# Mutations in an antibody Fv against a Bacillales Rieske domain

Target, a Rieske domain-containing protein from Bacillales: MQEVVCQKDDLQPGEMMESTFGRHSIVVCRSSNGEYYAFMNRCIHQGAPLSKGKLCGAPEPTDNVGEYNFVKEGDILRCPWHGREFDITNKGCMLANEKLKLKDFKVMVEEDNVIVYK

Starting Fv, VH and VL: VH: QVQLVQSGAEVKKPGASVKVSCKASGYTFTLLSIHWVRQAPGQRLEWMGWIDLLFGDTKYSQKFQGRVTITRDTSASTAYMELSSLRSEDTAVYYCAGIRLEDDGLLRFEYWGQGTLVTVSS VL: DIQMTQSPSTLSASVGDRVTITCRASQSIYSALAWYQQKPGKAPKLLIYDAIDLQSGVPSRFSGSGSGTEFTLTISSLQPDDFATYYCQQNGYAPWTFGQGTKVEIK

In silico complex, binder last:
Amino acid sequence: MQEVVCQKDDLQPGEMMESTFGRHSIVVCRSSNGEYYAFMNRCIHQGAPLSKGKLCGAPEPTDNVGEYNFVKEGDILRCPWHGREFDITNKGCMLANEKLKLKDFKVMVEEDNVIVYK
Amino acid sequence: QVQLVQSGAEVKKPGASVKVSCKASGYTFTLLSIHWVRQAPGQRLEWMGWIDLLFGDTKYSQKFQGRVTITRDTSASTAYMELSSLRSEDTAVYYCAGIRLEDDGLLRFEYWGQGTLVTVSS
Amino acid sequence: DIQMTQSPSTLSASVGDRVTITCRASQSIYSALAWYQQKPGKAPKLLIYDAIDLQSGVPSRFSGSGSGTEFTLTISSLQPDDFATYYCQQNGYAPWTFGQGTKVEIK
């Protein structure tokens, strides 16, 4: 099963949108480097709609007290309910525990179409 | 196979509390989500809340907010549901139900405990 | 809260009959719908999840259909073991809610 879920220009890098794939609600994400990813629009631990969350970066401490670098800006999907964070460029794995991951889908871009596969 | 085994039936007076246990086996405990569902005699199933066994995050149905507390003891592979300020209308069979968290993103109550009858009578 | 409404509340049928139970959600739940069978004194048993997917070990005479707000459980040829109460349940949005049940009785 395959389905066009959006057009390339529907998303800028660091953006995401709700779409559908068959009978399911999905979230389509465009990473900071312009690649497309898709996941079930349900957070695994509580079922929260991930499209209502945010693409952000992961904090990384610096040598300066009270300062943080944010790495992977636009590549971390933050669940809207409890703030659990998932790396969209690493199959949707949770930052806090790599054994837990979002349900991901294969995505290809053909011409201007973003296509999700089962 | 995943098994959920609940504590035995309880008889309580109005105003008391009850704590029902649900011991899980046959799967990695922290990769389950445990939900609590009750059924009063002749009534529909009613979702009460759940706990994420890895982080301890909970969510309660608004109807039970302030009276229900769901906890876990990871070392005992056991989840608990405590319901306080019991009333006669809390007489029901209380079930724990399990969802595996590491799979297809399709939530479903695949595993059920045998149920615990709680009777509240004056 | 999402209200789940089943019809009929009670259904009389004979062995071999095709049985259809309908479940309506008060708003779209996409495909986040499960069906359970319950016999007196026993815990519910999962039959169908994600609206249409058959749970492992459940006989193929059970099937689910629908999406959005309208869903159907079908038993293609009723067997003696199928006389029970059936519940739909949505798990798209907390609080997760069940239908009021459909009792399938022998005619």

## The site and the starting interface

Rieske domains typically hold an iron-sulfur cluster through two cysteines and two histidines. The site here combines the loop from Arg42 to Gly47, the Trp81/His82 loop, a basic patch around Arg23 and His24, and a lysine-rich stretch from Lys99 to Lys103. Residues labelled VH or VL belong to the binder, and all others to the target. Antibody numbering is sequential along each chain.

In the starting model, VL Asp50 and Asp53 form salt bridges with Arg23, and VL Tyr30 hydrogen-bonds to Glu18. VH Asp57 pairs with Arg84, VH Phe55 covers Arg84 and Met94, and VH Trp50 and Asp52 sit over His45. All structures and outcomes below are computed estimates of interface quality; no experiment supports them.

Each variant is compared with the parent sequence, the best design up to that point.

## VL Ser31Tyr/Asn91Asp

This variant changes CDR-L1 and CDR-L3, and it underperforms the parent sequence in silico by a wide margin. In the parent, the VL Ser31 side chain hydrogen-bonds to the backbone of Arg23, while the VL Asn91 backbone bonds to Arg42. The variant's model is too uncertain to show replacement contacts. Tyrosine's bulk may fit poorly beside Arg23, but the two mutations are not separated. The parent sequence is unchanged.

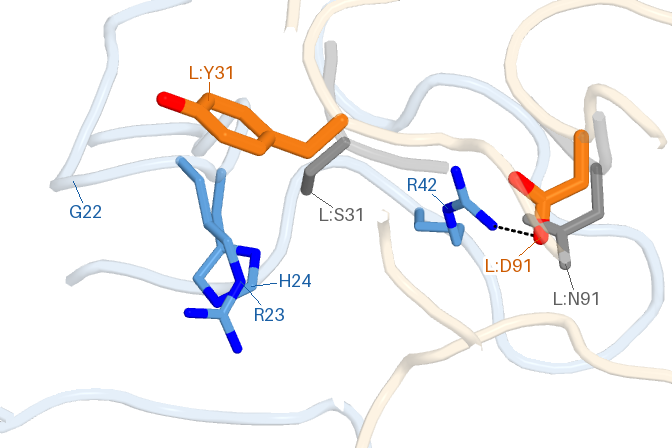
VL Ser31Tyr and Asn91Asp near Arg23 and Arg42, with the old side chains gray, the new ones orange and the target's residues blue. Here and below, any dashes link polar atoms that lie close in one sampled model; a bond that most other predictions lack is treated as absent in the text.

## VH Asp103Gln/Leu107Phe

Both mutations lie in CDR-H3, and together they are predicted to improve binding. Position 103 has no steady target contact before or after. VH Leu107 only grazes Arg42, Ile44 and Gly47, whereas Phe107 rests firmly against all three and Gln46. The larger aromatic side chain probably covers this surface better, although the pair was tested together. Both mutations enter the parent sequence.

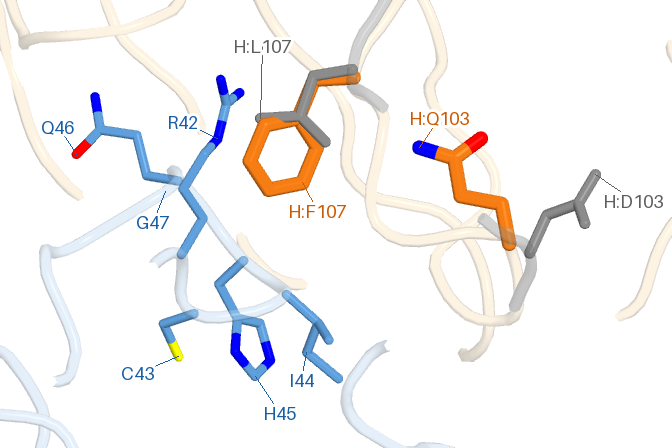
VH Leu107Phe and Asp103Gln, with Arg42, Ile44, Gln46 and Gly47 among the target residues.

## VL Asp50Tyr/Ile52Asp

Two CDR-L2 mutations are combined here, and the variant is predicted to impair binding severely. In the parent, VL Asp50 forms a salt bridge with Arg23 and a hydrogen bond to His24, and VL Ile52 lies against Arg23. No reliable new contacts can be read from the model. Losing the negative charge at position 50 is a likely cause, and the acid introduced at 52 evidently does not compensate. Neither mutation is kept.

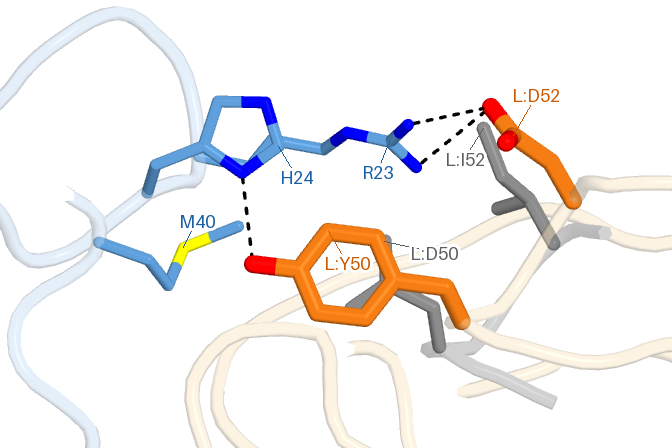
VL Asp50Tyr and Ile52Asp beside Arg23, His24 and Met40.

## VH Trp50Leu/VL Gly92Gln

This variant pairs a CDR-H2 mutation with one in CDR-L3, and it outperforms the parent sequence in silico. VH Trp50 touches His45 and Gln46 and hydrogen-bonds to Gln46; Leu50 keeps only the packing against Gln46. VL Gln92 adds faint contacts with Ser25 and Asn41 to the one with Arg42. Elsewhere, the VH Asp57 backbone gains a hydrogen bond to Gln46, and VL Tyr30 reaches His24. The smaller leucine may let its neighbors settle closer. Both mutations are carried forward.

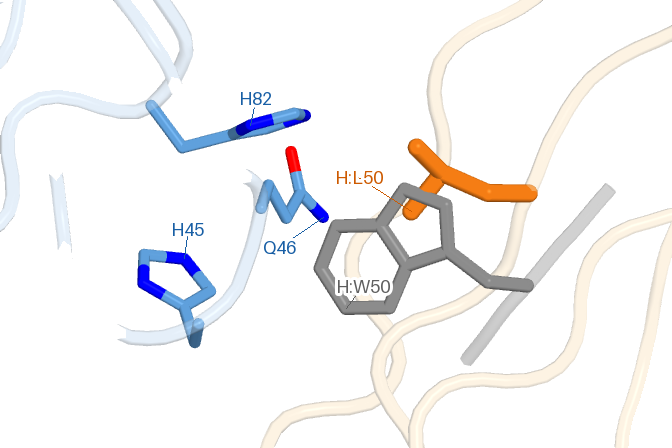
VH Trp50Leu near His45, Gln46 and His82.

## VH Phe107Asn/VL Ser31Arg

With one mutation in CDR-H3 and one in CDR-L1, this variant falls far below the parent sequence in predicted binding. It replaces the Phe107 that covers Arg42, Ile44 and Gly47, and the VL Ser31 that bonds to the Arg23 backbone. The new model is too uncertain to interpret. Arginine at VL 31 would bring like charge toward Arg23, a plausible but unisolated problem. The parent sequence stands.

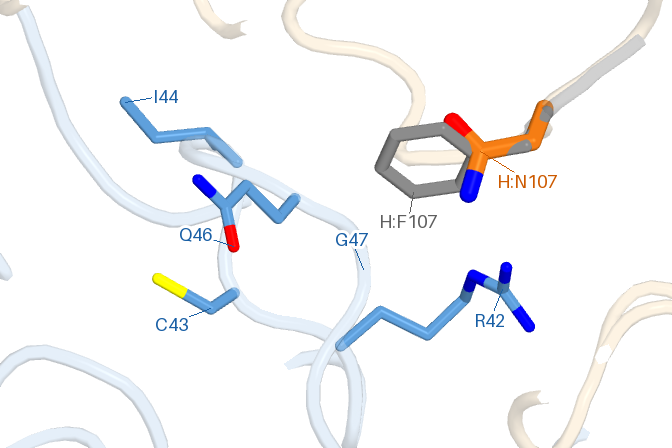
VH Phe107Asn facing Arg42, Ile44, Gln46 and Gly47.

## VH Phe107Met/VL Tyr30His

This variant underperforms in silico. VH Met107 keeps contact with Arg42 but loses Ile44 and Gly47. VL His30 still touches His24 and Ser25 but gives up the hydrogen bond to Glu18. VH Asp57 gains contact with His45, which does not offset the losses. Methionine, lacking an aromatic ring, may cover the loop less well, though either mutation could be responsible. Both are dropped.

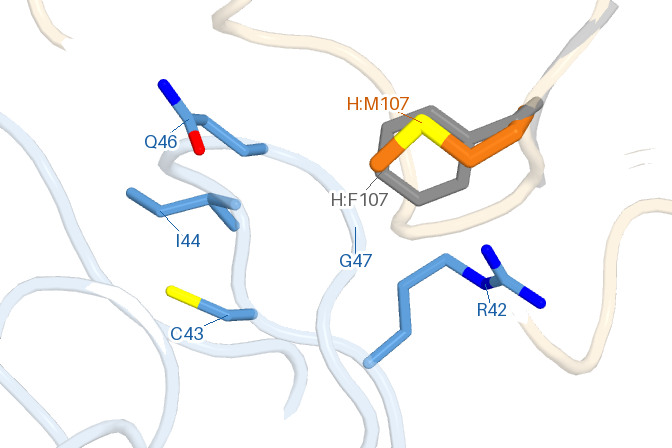
VH Phe107Met facing Arg42, Ile44, Gln46 and Gly47.

## VH Gly105Lys/VL Ile52Tyr

Here a CDR-H3 glycine and a CDR-L2 isoleucine are replaced, and binding is predicted to be impaired. VH Gly105 lightly touches Met40 and Arg42; Lys105 has no steady contact. VL Tyr52 lies against Arg23 just as isoleucine does. Elsewhere, VL Asp50 loses His24, while VH Gln103 gains contacts with Leu102 and Lys103. A positive charge near Arg42 may be unwelcome. The parent sequence remains in place.

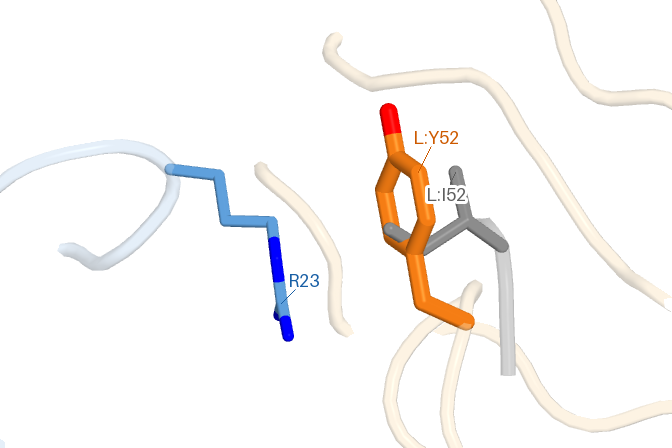
VL Ile52Tyr beside Arg23.

## VH Phe55Ile/VL Asn91Arg

This variant, mutated in CDR-H2 and CDR-L3, underperforms the parent sequence heavily in silico. VH Phe55 spans Arg84 and Met94, but Ile55 reaches only Arg84. VL Asn91 bonds to Arg42 through both backbone and side chain, and Arg91 retains only the backbone bond. The VH Asp57 backbone bond to Gln46 also disappears. Like charges at VL 91 and Arg42 may contribute, but the pair cannot be separated. Neither mutation is adopted.

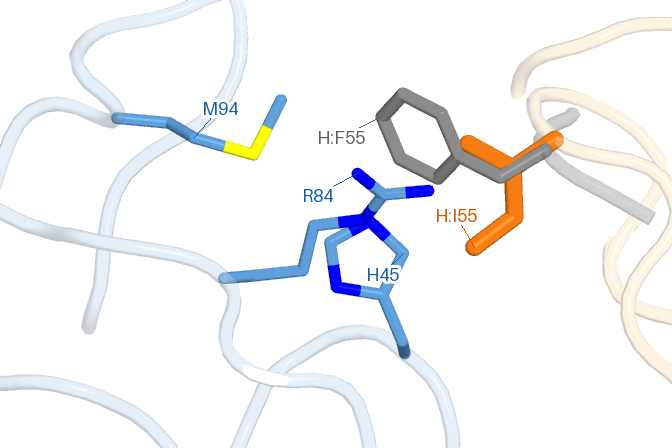
VH Phe55Ile near His45, Arg84 and Met94.

## VH Glu102Lys/VL Ser31Gly

Combining a CDR-H3 charge reversal with a smaller CDR-L1 residue, this variant is predicted to improve binding. VH Lys102 grazes Ile44, as glutamate does. VL Gly31 loses the side-chain contacts with Arg23 but keeps the backbone-to-backbone hydrogen bond. The gains lie nearby in CDR-H3: VH Leu101 reaches Ile44 and Leu100, and the VH Gln103 side chain bonds to the Lys99 backbone. The contacts do not show which mutation brings these about. Both join the parent sequence.

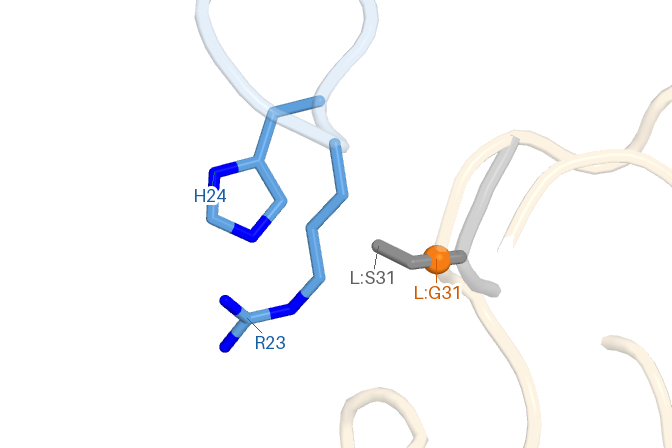
VL Ser31Gly beside Arg23 and His24.

## VH Ser33Tyr/Lys59Tyr

Tyrosine is introduced in both CDR-H1 and CDR-H2, and the variant underperforms the parent sequence in silico. The VH Ser33 side chain hydrogen-bonds to the His45 backbone; Tyr33 instead lies against His45. At position 59, tyrosine covers Trp81 much as lysine does. The lost hydrogen bond at 33 is the clearer explanation, though not an isolated one. Both positions revert.

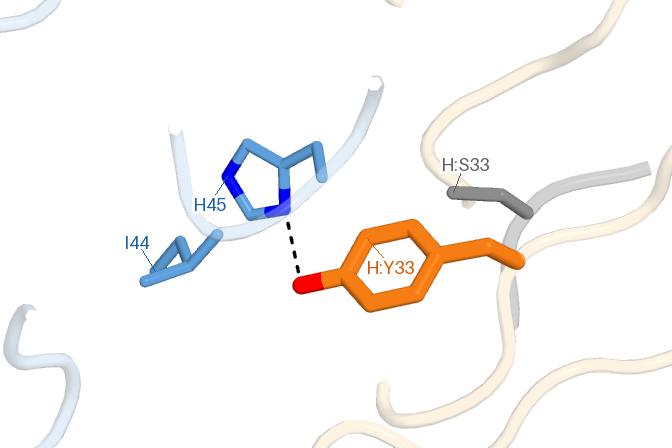
VH Ser33Tyr near Ile44 and His45.

## VH Gln103Asp/VL Gln92Gly

This variant changes CDR-H3 and CDR-L3, and its predicted binding is about level with the parent sequence. VH Asp103 gives up the hydrogen bond to the Lys99 backbone but sits against Lys101. VL Gly92 touches only Arg42, and lightly. VH Leu101 also loses Ile44. Aspartate's charge may suit the lysine-rich stretch well enough to balance the losses. The parent sequence is retained.

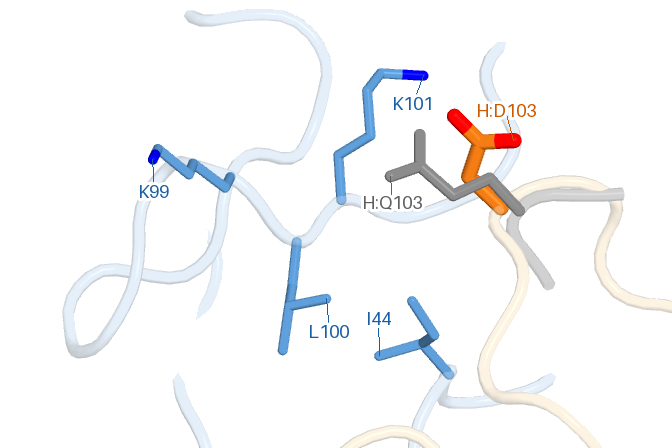
VH Gln103Asp near Ile44, Lys99, Leu100 and Lys101.

## VH Lys59Thr/Gly105Arg

Mutated in CDR-H2 and CDR-H3, this variant is predicted to impair binding. VH Thr59 exchanges the Trp81 contact for a hydrogen bond to Gln46. VH Arg105 lacks even the faint contacts glycine makes with Met40, Arg42 and Lys103. The VH Thr58 backbone bond to His82 and the VH Gln103 bond to Lys99 are also lost, despite new contacts between VH Asp57 and His45. Added positive charge near Arg42 and Lys103 may be one cause. Neither mutation is retained.

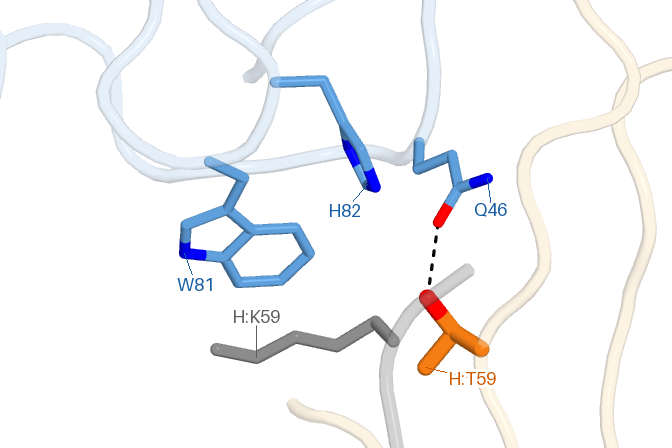
VH Lys59Thr near Gln46, Trp81 and His82.

## VH Asp52Gln/VL Asp50Gln

Two aspartates, one in each chain's second CDR, become glutamine, and the variant underperforms in silico. VH Gln52 still touches His45 but loses the hydrogen bond to Gln46. VL Gln50 stays well connected to Arg23 and His24, even adding a hydrogen bond to the Arg23 backbone, yet its salt bridge is gone. Neutral glutamine probably cannot replace that charge pairing, though VH 52 may share the blame. Both aspartates stay.

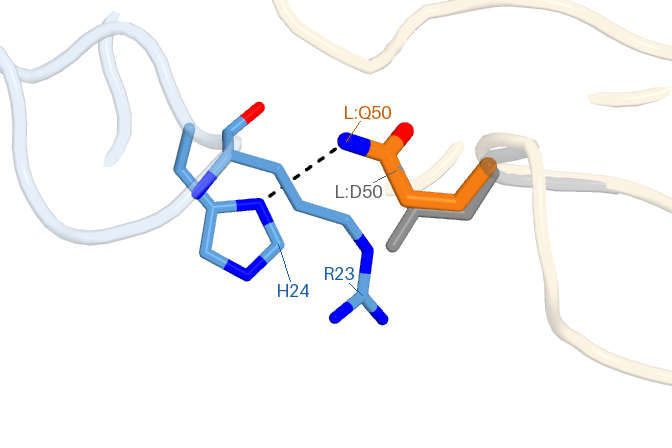
VL Asp50Gln beside Arg23 and His24.

## VH Lys59Asn/VL Ala32Asn/Ala94Thr

This triple variant, mutated in CDR-H2, CDR-L1 and CDR-L3, outperforms the parent sequence in silico. VL Asn32 forms a hydrogen bond to Arg42, where alanine makes only slight contact. Other changes look less favorable: VH Asn59 and VL Thr94 both touch Trp81 more weakly, and the VH Thr58 bond to His82 is lost. The polar contact at VL 32 is the most visible gain, but the three mutations are not separated. All are carried forward.

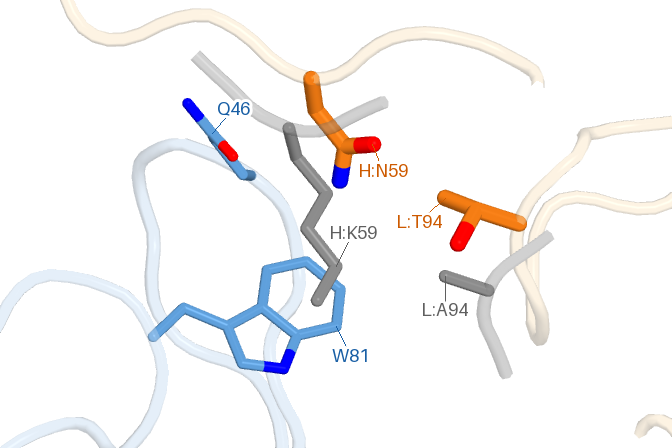
VH Lys59Asn and VL Ala94Thr near Gln46 and Trp81.

## VH Leu50Tyr/Asp52Asn

Both mutations fall in CDR-H2, and together they are predicted to impair binding. VH Tyr50 lies against Gln46, as leucine does. VH Asn52 hydrogen-bonds to His45 rather than Gln46, and the VH Asp57 backbone loses its own bond to Gln46. Tyrosine's greater bulk may disturb these neighbors, but the pair leaves this open. The parent sequence keeps leucine and aspartate.

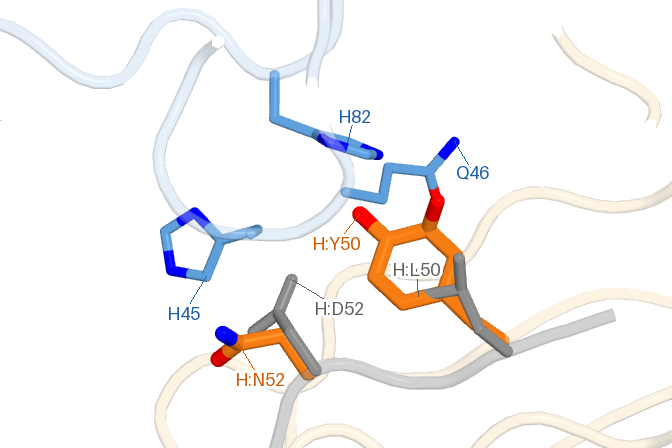
VH Leu50Tyr and Asp52Asn near His45, Gln46 and His82.

## VH Phe107Asn/VL Gly31Ser

This variant alters CDR-H3 and CDR-L1, and it underperforms the parent sequence by a wide margin in silico. VH Asn107 touches Arg42 but loses Ile44, Gln46 and Gly47. VL Ser31, meanwhile, regains its side-chain contacts with Arg23 and adds a hydrogen bond to His24. The likeliest cause is the loss of phenylalanine's large apolar surface. Neither mutation is accepted.

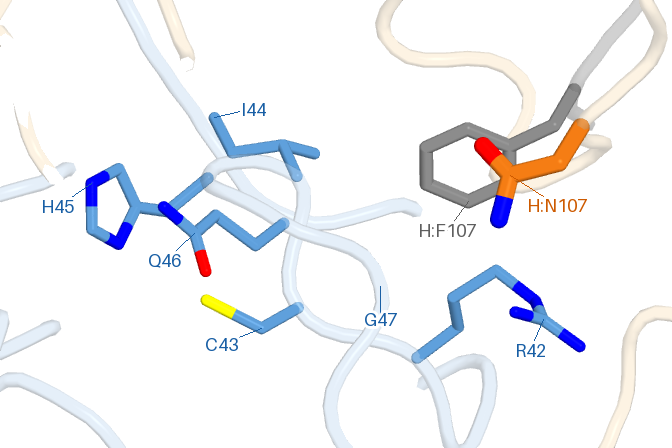
VH Phe107Asn facing Arg42, Ile44, Gln46 and Gly47.

## The final design

The best design is the parent sequence left by the VH Lys59Asn/VL Ala32Asn/Ala94Thr variant. It is predicted to bind far better than the starting Fv, with a confident modelled interface.

Final Fv, VH and VL: VH: QVQLVQSGAEVKKPGASVKVSCKASGYTFTLLSIHWVRQAPGQRLEWMGLIDLLFGDTNYSQKFQGRVTITRDTSASTAYMELSSLRSEDTAVYYCAGIRLKQDGLFRFEYWGQGTLVTVSS VL: DIQMTQSPSTLSASVGDRVTITCRASQSIYGNLAWYQQKPGKAPKLLIYDAIDLQSGVPSRFSGSGSGTEFTLTISSLQPDDFATYYCQQNQYTPWTFGQGTKVEIK

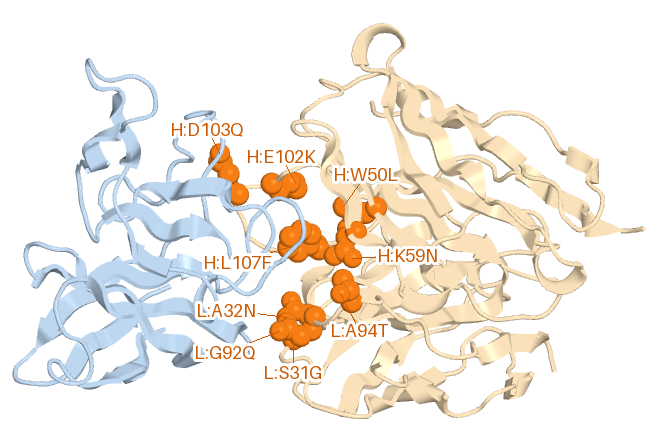
The whole final complex, with the target pale blue, the binder pale orange and the side chains that differ from the start shown as orange spheres.

## What this target wants from a binder

The predictions favor a broad aromatic side chain at VH 107 over the Arg42–Gly47 loop. Phenylalanine replaces leucine in an improved variant, while methionine and asparagine both appear in weaker ones. VH Phe55 seems to play a similar role over Arg84 and Met94, though its only replacement was tested alongside another mutation.

Acidic side chains suit the basic patches. VL Asp50 pairs with Arg23, and both neutral replacements accompany losses. VL Asp53 and VH Asp57 form salt bridges with Arg23 and Arg84 but were never varied. VH Asp52 also appears worth keeping, since glutamine and asparagine both occur in weaker variants.

Small or modest residues are favored where the chains run close to the target: glycine at VL 31 and VH 105, and leucine at VH 50. Polar residues serve at VL 30, 32 and 91, where tyrosine bonds to Glu18 and the two asparagines to Arg42. VH 103 looks more tolerant, accepting glutamine or aspartate.

The patterns to avoid are added positive charge near Arg23 or Arg42, bulk at VL 31, and small polar replacements for VH Phe107. Because every variant combines mutations, these remain computed tendencies rather than isolated effects.